# Mutations in a nanobody designed against cgR_1859

The starting design is a 117-residue nanobody (VHH) that lies against the N-terminal helix and a stretch near the C-terminus of the UPF0102 protein cgR_1859 from Corynebacterium glutamicum. All structures and binding outcomes here are computed, not measured. Numbering is sequential along each chain and follows no antibody scheme.

Target: MKTQKQYLGAFGEDVALQQYLDDQATLLDRNVRYSCGELDLIVRLASGVVVFVEVKTRRGSAFDSAAAVNNQKMLRMRRAAALWLEGKPYTPIRFDVVAIVLDPHTGRPGITVYEDVEHGAR

Starting design: EVQLVESGGGLVQTGGSLRLSCTASGSTSSIFIMGWYRQVPGTQYELVAGITRFGSTDYEDSVKGRFTISRDNAKNTLYLQMNSLKPEDTGMYYCAGVSVRGTGQSWGQGTQVTVSS

In silico complex, binder last:
Amino acid sequence: MKTQKQYLGAFGEDVALQQYLDDQATLLDRNVRYSCGELDLIVRLASGVVVFVEVKTRRGSAFDSAAAVNNQKMLRMRRAAALWLEGKPYTPIRFDVVAIVLDPHTGRPGITVYEDVEHGAR
Amino acid sequence: EVQLVESGGGLVQTGGSLRLSCTASGSTSSIFIMGWYRQVPGTQYELVAGITRFGSTDYEDSVKGRFTISRDNAKNTLYLQMNSLKPEDTGMYYCAGVSVRGTGQSWGQGTQVTVSS
């Protein structure tokens, strides 16, 4: 079954990825799926910090509350991140949420990055 | 500076097909999203289809399944294959390119598509 959400999701992930690449990050992995959770993007910043990114995409006006990450989603992201990190050298990590809002007429992306949401997410 | 040149418009009967092309030249490395826009006389223009440099696509609901956007990054060329055309698809079609961070948007001159009953 195809939905507007499925098509928009892939488009939004590309936009979010380019945002990090423009800031000199490198892509480590994407669309990582485990039984316990999933990760949309994994990037390494120029600083060396590894960032696990949740991307939320919608068409329409901005929606600040839609960018919130609830405790269940955060737990699933932490579990998936732990699995992805197994066997790798220690590295500082961070969890980000990127909200992509596409203008309904022009399709122009509005991008909001919520950095380090583990400490502010609930 | 980016220049965009559209081609492929014309007159076609309902149910017919057209293929639009748009060639980008100049400082094209900053363009991440390319798209086709249309304007029906007396209205605002709207996105018909967009495609990222990585190939992900976005379509207006009314064209899904009938139109296909594609791009050839090596040739800096954007395509729109339009099938099963309807009179409501009539309009001026524009090619545009957008960067992720920039506020600017580059536009072509437009190509007319007319679908007769």

The binder's CDR1 and CDR2 meet the helix around Phe11 and Asp14, while CDR3 reaches Gln18, Asp22 and Asp23 farther along it, as well as Arg108 on a strand. Framework residues Tyr37 and Leu47 hold the target loop carrying His105 and Thr106. This design serves as the first lead.

## Val98 to Leu

The binder's Val98, in CDR3, only grazes the target's Arg108. In a word, the prediction for Leu is better, and this design becomes the current lead. Leu98 also just brushes Arg108, while the binder's Arg101 stops packing against the target's Asp22. These contacts do not explain the gain.

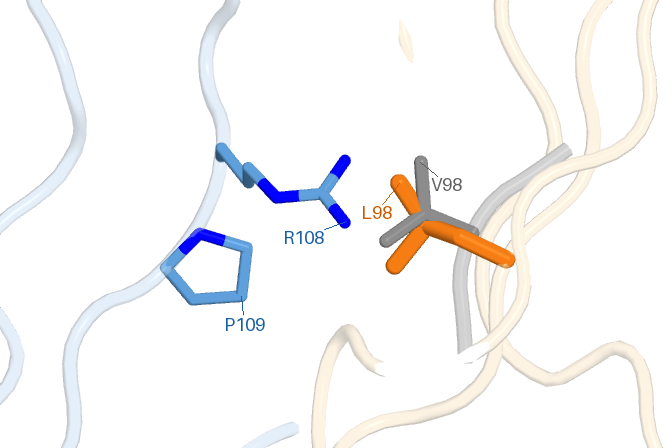
Val98 to Leu beside target Arg108 and Pro109, with the old side chain gray, the new one orange and target residues blue. The close-ups each come from a single predicted structure, whose polar contacts are dashed; the text follows the consensus of the predictions, so the two can differ.

## Phe54 to Ile

In the current lead, CDR2's Phe54 rests on Asp14, Leu17 and Leu21 of the target helix. Should the binder carry Ile here, its predicted affinity falls sharply. No reliable pose emerges, perhaps because a shorter, β-branched side chain cannot cover the surface that the flat ring spans.

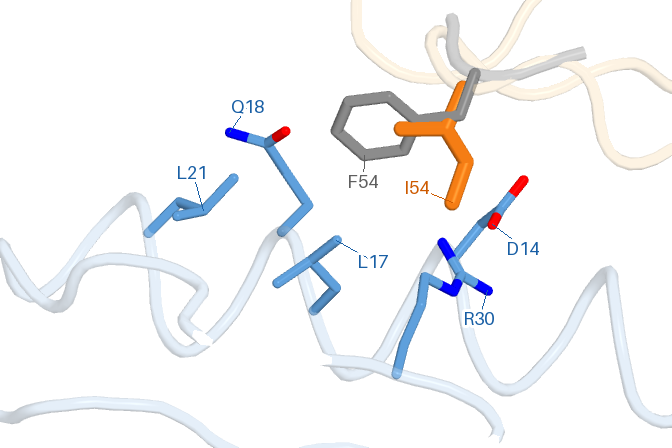
Phe54 to Ile, overlaid on the earlier pose, with target Asp14, Leu17, Gln18 and Leu21.

## Arg53 to Lys and Gly102 to Glu

The binder's Arg53 (CDR2) and Gly102 (CDR3) lightly touch the target's Gln18 and Arg108, respectively. Introduced together, the mutations are a neutral change for predicted binding, and neither is kept. Lys53 forms a hydrogen bond to Gln18, while Glu102 stays at the fringe of Arg108. An exposed hydrogen bond may add little because water offers the same.

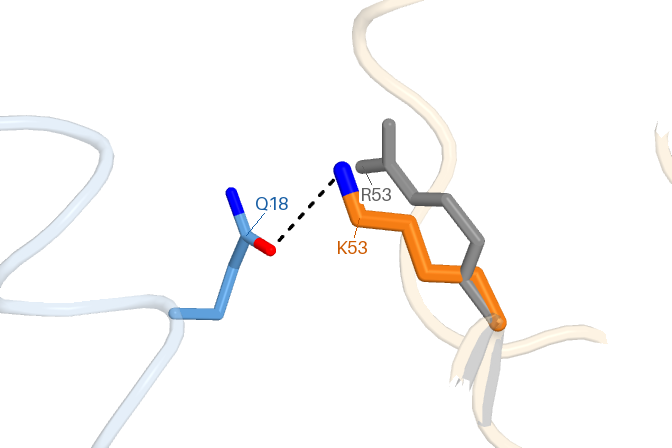
Arg53 to Lys, shown with target Gln18.

## Gly102 to Glu

This design isolates the mutation at the binder's Gly102, on the margin of the target's Arg108. The bottom line is that modelled binding is essentially unaffected, so the current lead stands. Despite their opposite charges, Glu102 and Arg108 form no salt bridge, which suggests that proximity alone is not enough.

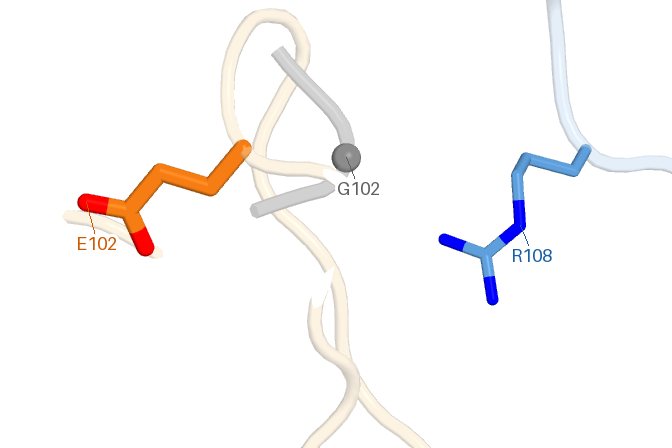
Gly102 to Glu, shown with target Arg108.

## Ile33 to Arg and Tyr59 to Met

CDR1's Ile33 packs against the target's Phe11 and Pro109, whereas CDR2's Tyr59 scarcely meets the target's Arg59. Set against the target, this variant shows a large loss in predicted affinity. It cannot be placed with confidence. Putting a charge into the nonpolar contact of Ile33 is the likelier cause, although the two mutations are not separated.

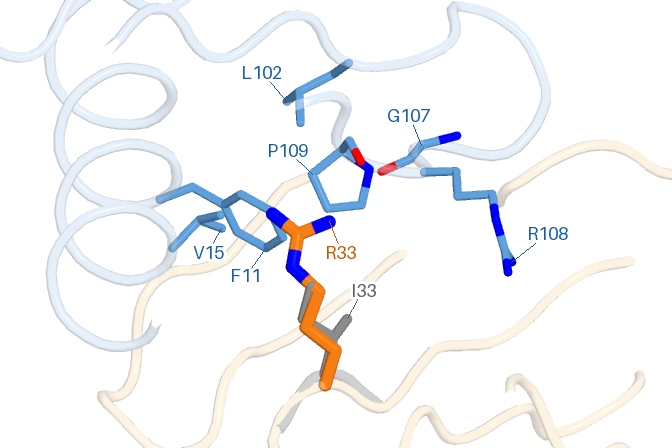
Ile33 to Arg, overlaid on the earlier pose, with target residues including Phe11, Val15 and Pro109.

## Phe32 to Ser and Thr52 to Arg

CDR1's Phe32 lies on the target's Asp14, Val15 and Gln18. CDR2's Thr52 packs against Phe11 and Asp14 and hydrogen-bonds to the latter. Summed up briefly, the prediction is much worse. The complex has no dependable pose, and either mutation could be responsible: Ser removes a broad packing surface, and Arg is probably too long for the space Thr fills.

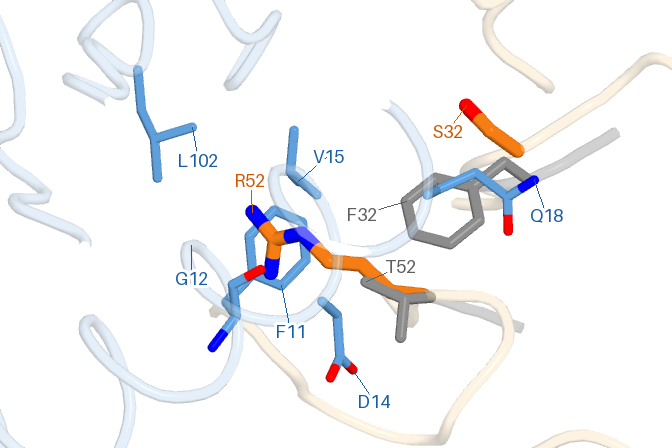
Phe32 to Ser and Thr52 to Arg, overlaid on the earlier pose, with target Phe11, Asp14, Val15 and Gln18.

## Asp58 to Glu and Val100 to Thr

CDR2's Asp58 touches the target's Phe11 and forms a salt bridge with its Arg59, while CDR3's Val100 packs against Gln18. If the binder carries both mutations, its affinity is expected to fall, and the current lead stays. Glu58 preserves the packing and the salt bridge, and Thr100 adds a hydrogen bond to the target's Asp22. Elsewhere, the binder's Asp61 loses its hydrogen bond to the target's Gln4. Making position 100 polar may cost more than the new bond returns, but Glu58 could also be at fault.

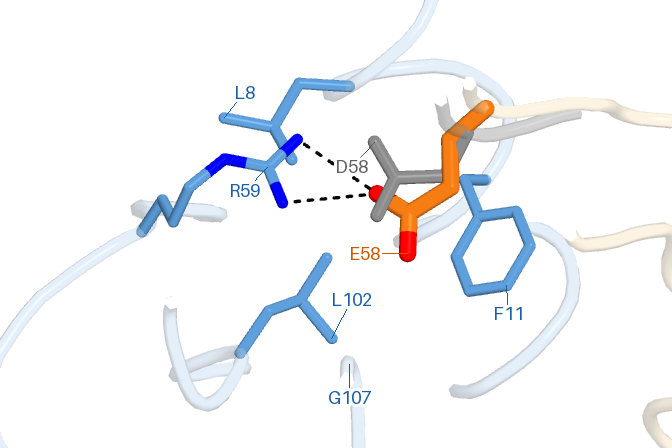
Asp58 to Glu, shown with target Leu8, Phe11 and Arg59.

## Ile51 to Val and Thr52 to Glu

In CDR2, Ile51 hardly reaches the target's Phe11, while Thr52 engages both Phe11 and Asp14. In this binder, the pair is a major setback for predicted binding. The resulting pose is too uncertain to yield contacts. Glu52 would bring a larger, negatively charged side chain up against Asp14, a more plausible cause than the trimming of Ile51.

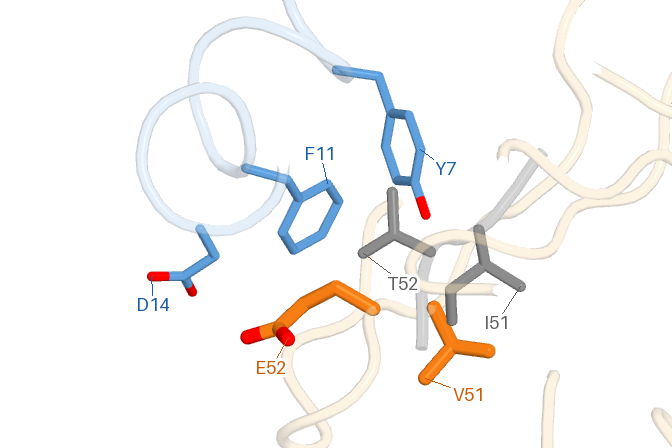
Ile51 to Val and Thr52 to Glu, shown with target Tyr7, Phe11 and Asp14.

## Gln105 to Asn

CDR3's Gln105 hydrogen-bonds to the target's Arg108. The upshot for Asn is that computed binding is about the same, and the mutation is set aside. Asn105 makes the same bond, so either amide length appears to serve.

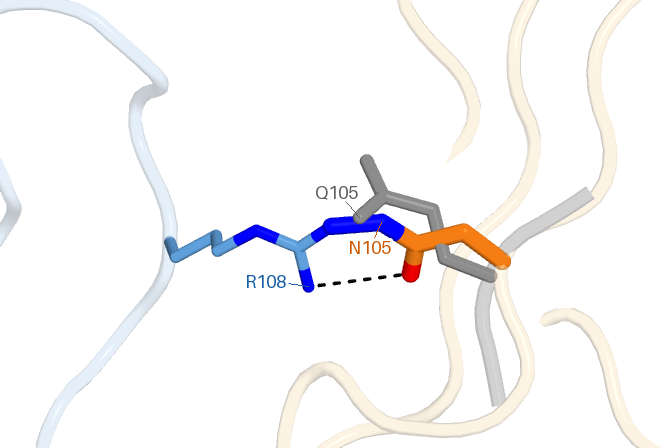
Gln105 to Asn, shown with target Arg108.

## Thr57 to Ala and Val100 to Leu

CDR2's Thr57 skims the target's Tyr7 and Phe11, and CDR3's Val100 rests on Gln18. Assessed against the target, this variant gives a gain in predicted affinity and becomes the current lead, alongside the inherited Leu98. Ala57 remains peripheral, but Leu100 now reaches the target's Val15 and Ile111 as well as Gln18, and the binder's Arg101 packs against Asp22 again. Filling this nonpolar patch between helix and strand is the probable benefit, though Leu100 is not tested alone.

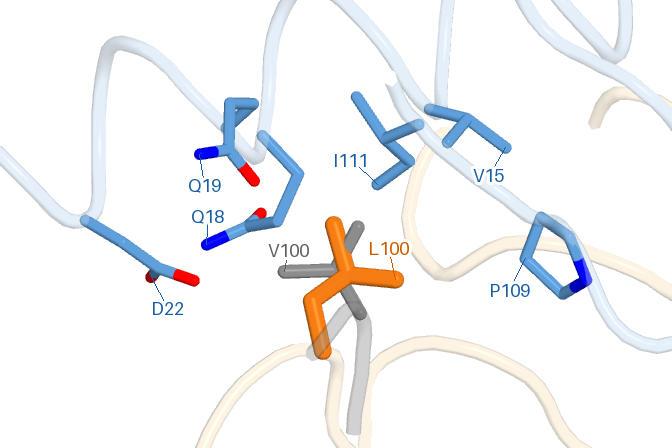
Val100 to Leu, shown with target residues including Val15, Gln18 and Ile111.

## Thr52 to Asn and Gly55 to Arg

The binder's Thr52 sits against the target's Phe11 and Asp14, and Gly55, in the same loop, is just within reach of Asp14. In short, the prediction is far worse. No credible pose is found. Asn can donate a hydrogen bond but lacks the shape and methyl group of Thr, and replacing Gly may strain the CDR2 turn, so the cause remains open.

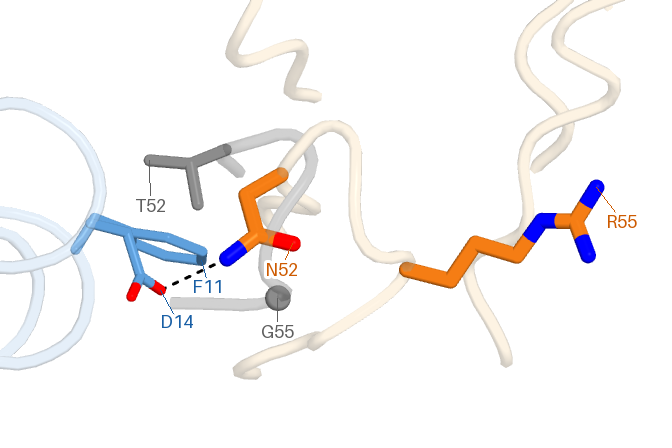
Thr52 to Asn and Gly55 to Arg, shown with target Phe11 and Asp14.

## Phe32 to Ser and Phe54 to His

Both of these binder rings lie on the target helix, Phe32 on Asp14, Val15 and Gln18, and Phe54 on Asp14 and Leu17. Should the binder carry both mutations, its modelled affinity drops steeply. Its placement becomes uncertain, presumably because smaller, polar side chains give up much of the hydrophobic contact. The share due to each is unknown.

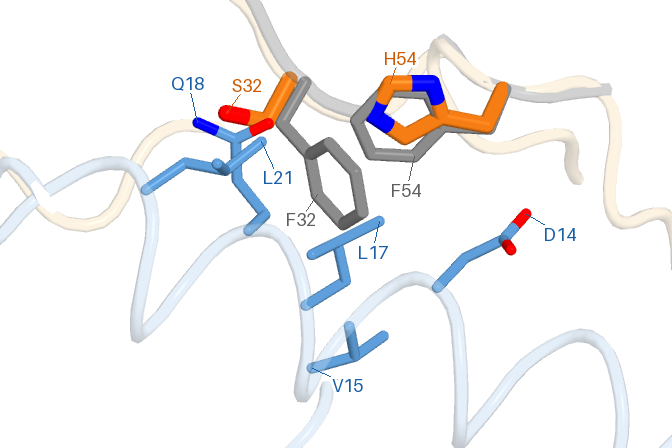
Phe32 to Ser and Phe54 to His, overlaid on the earlier pose, with target Asp14, Val15, Leu17 and Gln18.

## Phe54 to Leu

The binder's Phe54 covers the target's Asp14 and Leu17. Introduced into the current lead, Leu is a setback for predicted binding and is dropped. Leu54 touches the same residues, and the backbone of the binder's Gly102 and Gly104 even gains hydrogen bonds to the target's Arg108. Taken with the larger loss for Ile, this suggests that hydrophobicity is not sufficient and that the ring's shape matters.

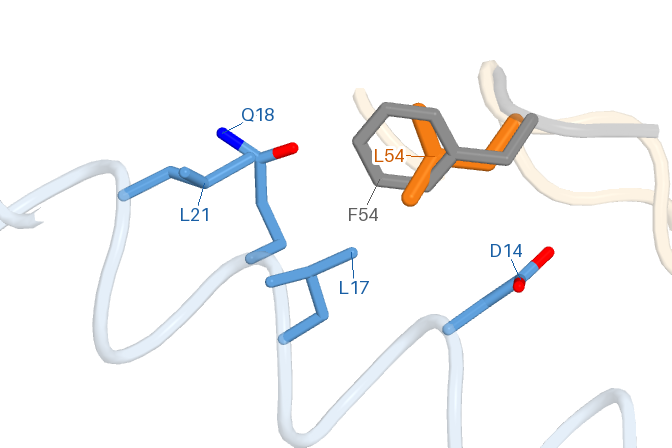
Phe54 to Leu, shown with target Asp14, Leu17, Gln18 and Leu21.

## Thr52 to Lys

Here the binder's Thr52, which packs against the target's Phe11 and hydrogen-bonds to Asp14, is mutated alone. The bottom line is much poorer predicted binding. Although Lys could in principle pair with Asp14, no trustworthy pose results. Arg, Glu, Asn and Lys differ in charge but are all larger than Thr, so a tight site is consistent with every design mutated here.

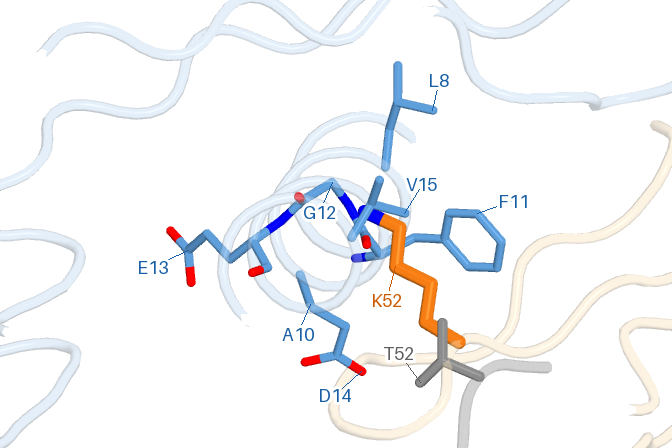
Thr52 to Lys, overlaid on the earlier pose, with target residues including Ala10, Phe11 and Asp14.

## Phe32 to Tyr

The binder's Phe32 spans the target's Asp14, Val15 and Gln18. The Tyr variant shows a large loss in computed affinity. Tyr32 retains Gln18 but no longer packs against Asp14 or Val15. The added hydroxyl probably finds no room and displaces the ring, so this mutation, like Ser, would sacrifice the close fit of Phe.

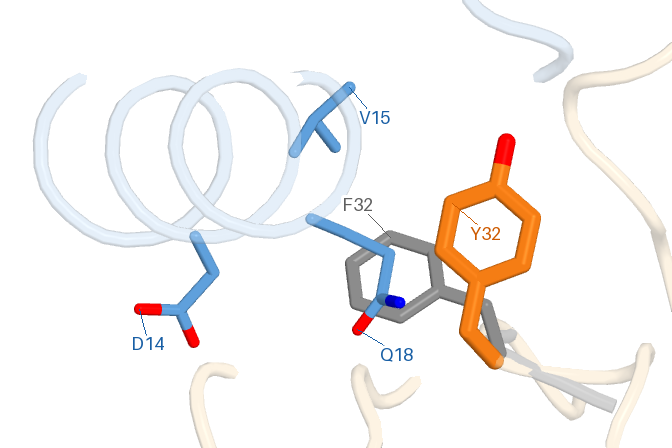
Phe32 to Tyr, shown with target Asp14, Val15 and Gln18.

## Asp58 to Ile and Gln105 to Asn

The binder's Asp58 touches the target's Phe11 and pairs with its Arg59, while Gln105 hydrogen-bonds to Arg108. In a word, the prediction is better, and both mutations enter the current lead. Ile58 gives up the salt bridge but still packs against Phe11, and Asn105 keeps its bond. The binder's Glu46 gains packing and a hydrogen bond with the target's His105, and the backbone of the binder's Tyr59 bonds to the target's Gln4. Since Asn105 alone is neutral in an earlier lead, Ile58 is the likely contributor, perhaps because Phe11 suits a nonpolar neighbor better than a carboxylate.

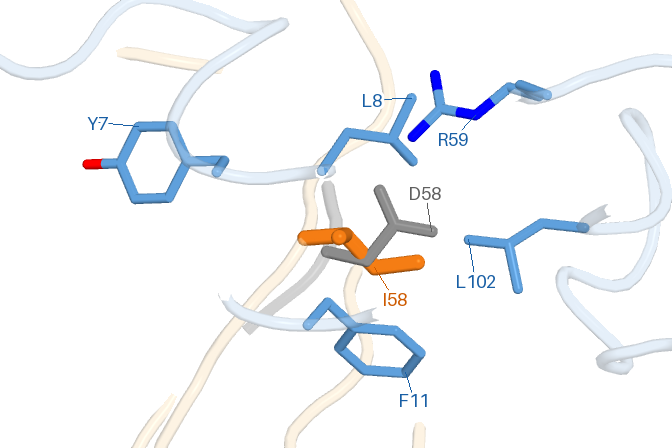
Asp58 to Ile, shown with target Leu8, Phe11, Arg59 and Leu102.

## Arg53 to Ala

The binder's Arg53 makes only glancing contact with the target's Gln18. With Ala in its place, predicted affinity holds steady, and the current lead is retained. Ala53 has no persistent target contact. Together with the neutral design containing Lys53, this suggests that the side chain contributes little.

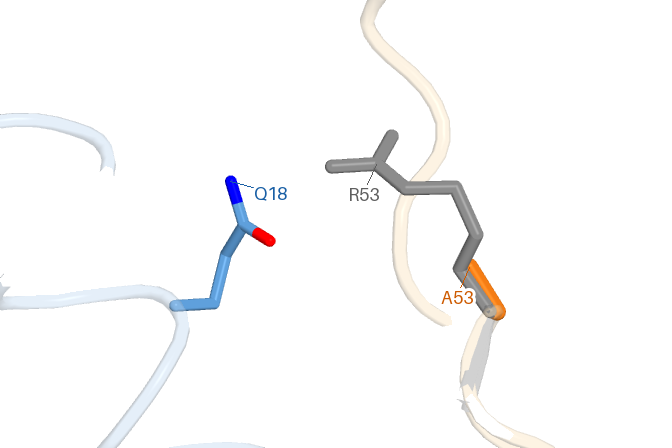
Arg53 to Ala, shown with target Gln18.

## The resulting design and the target's preferences

The best design carries Thr57 to Ala, Asp58 to Ile, Val98 to Leu, Val100 to Leu and Gln105 to Asn. Its predicted binding is far better than that of the starting design, and its interface is modelled with confidence.

Final design: EVQLVESGGGLVQTGGSLRLSCTASGSTSSIFIMGWYRQVPGTQYELVAGITRFGSAIYEDSVKGRFTISRDNAKNTLYLQMNSLKPEDTGMYYCAGLSLRGTGNSWGQGTQVTVSS

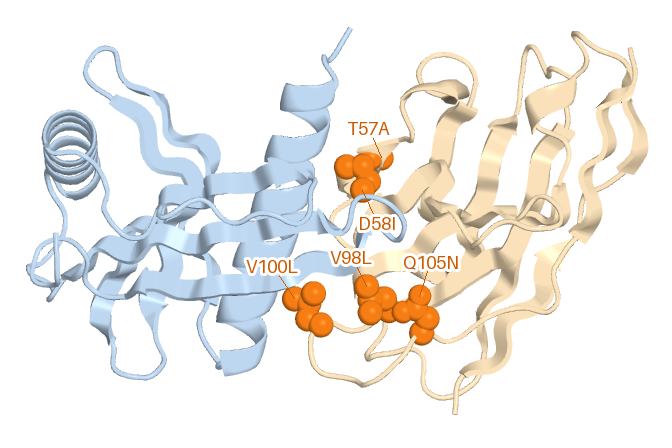
The final complex, with the target pale blue, the binder pale orange and side chains that differ from the start as orange spheres.

The predictions favor a closely fitted core around the target's Phe11 and Asp14: Phe at binder positions 32 and 54, a compact Thr at 52 and, less certainly, nonpolar Ile at 33. The binder's Ser56 hydrogen-bonds to Asp14, Tyr37 and Leu47 hold the target's His105–Thr106 loop, and Arg101 pairs with Asp23, although none of these is tested by mutation.

Around that core, the predictions favor aliphatic side chains: Leu at 98 and, with the caution due to paired mutations, Ile at 58 against the target's Phe11 and Leu at 100 against its Val15 and Ile111. Binder positions 53 and 102 tolerate the replacements tried, and 105 accepts either amide. The predictions disfavor enlarging Thr52, replacing either Phe even with a close relative, and relying on an added peripheral hydrogen bond to improve binding.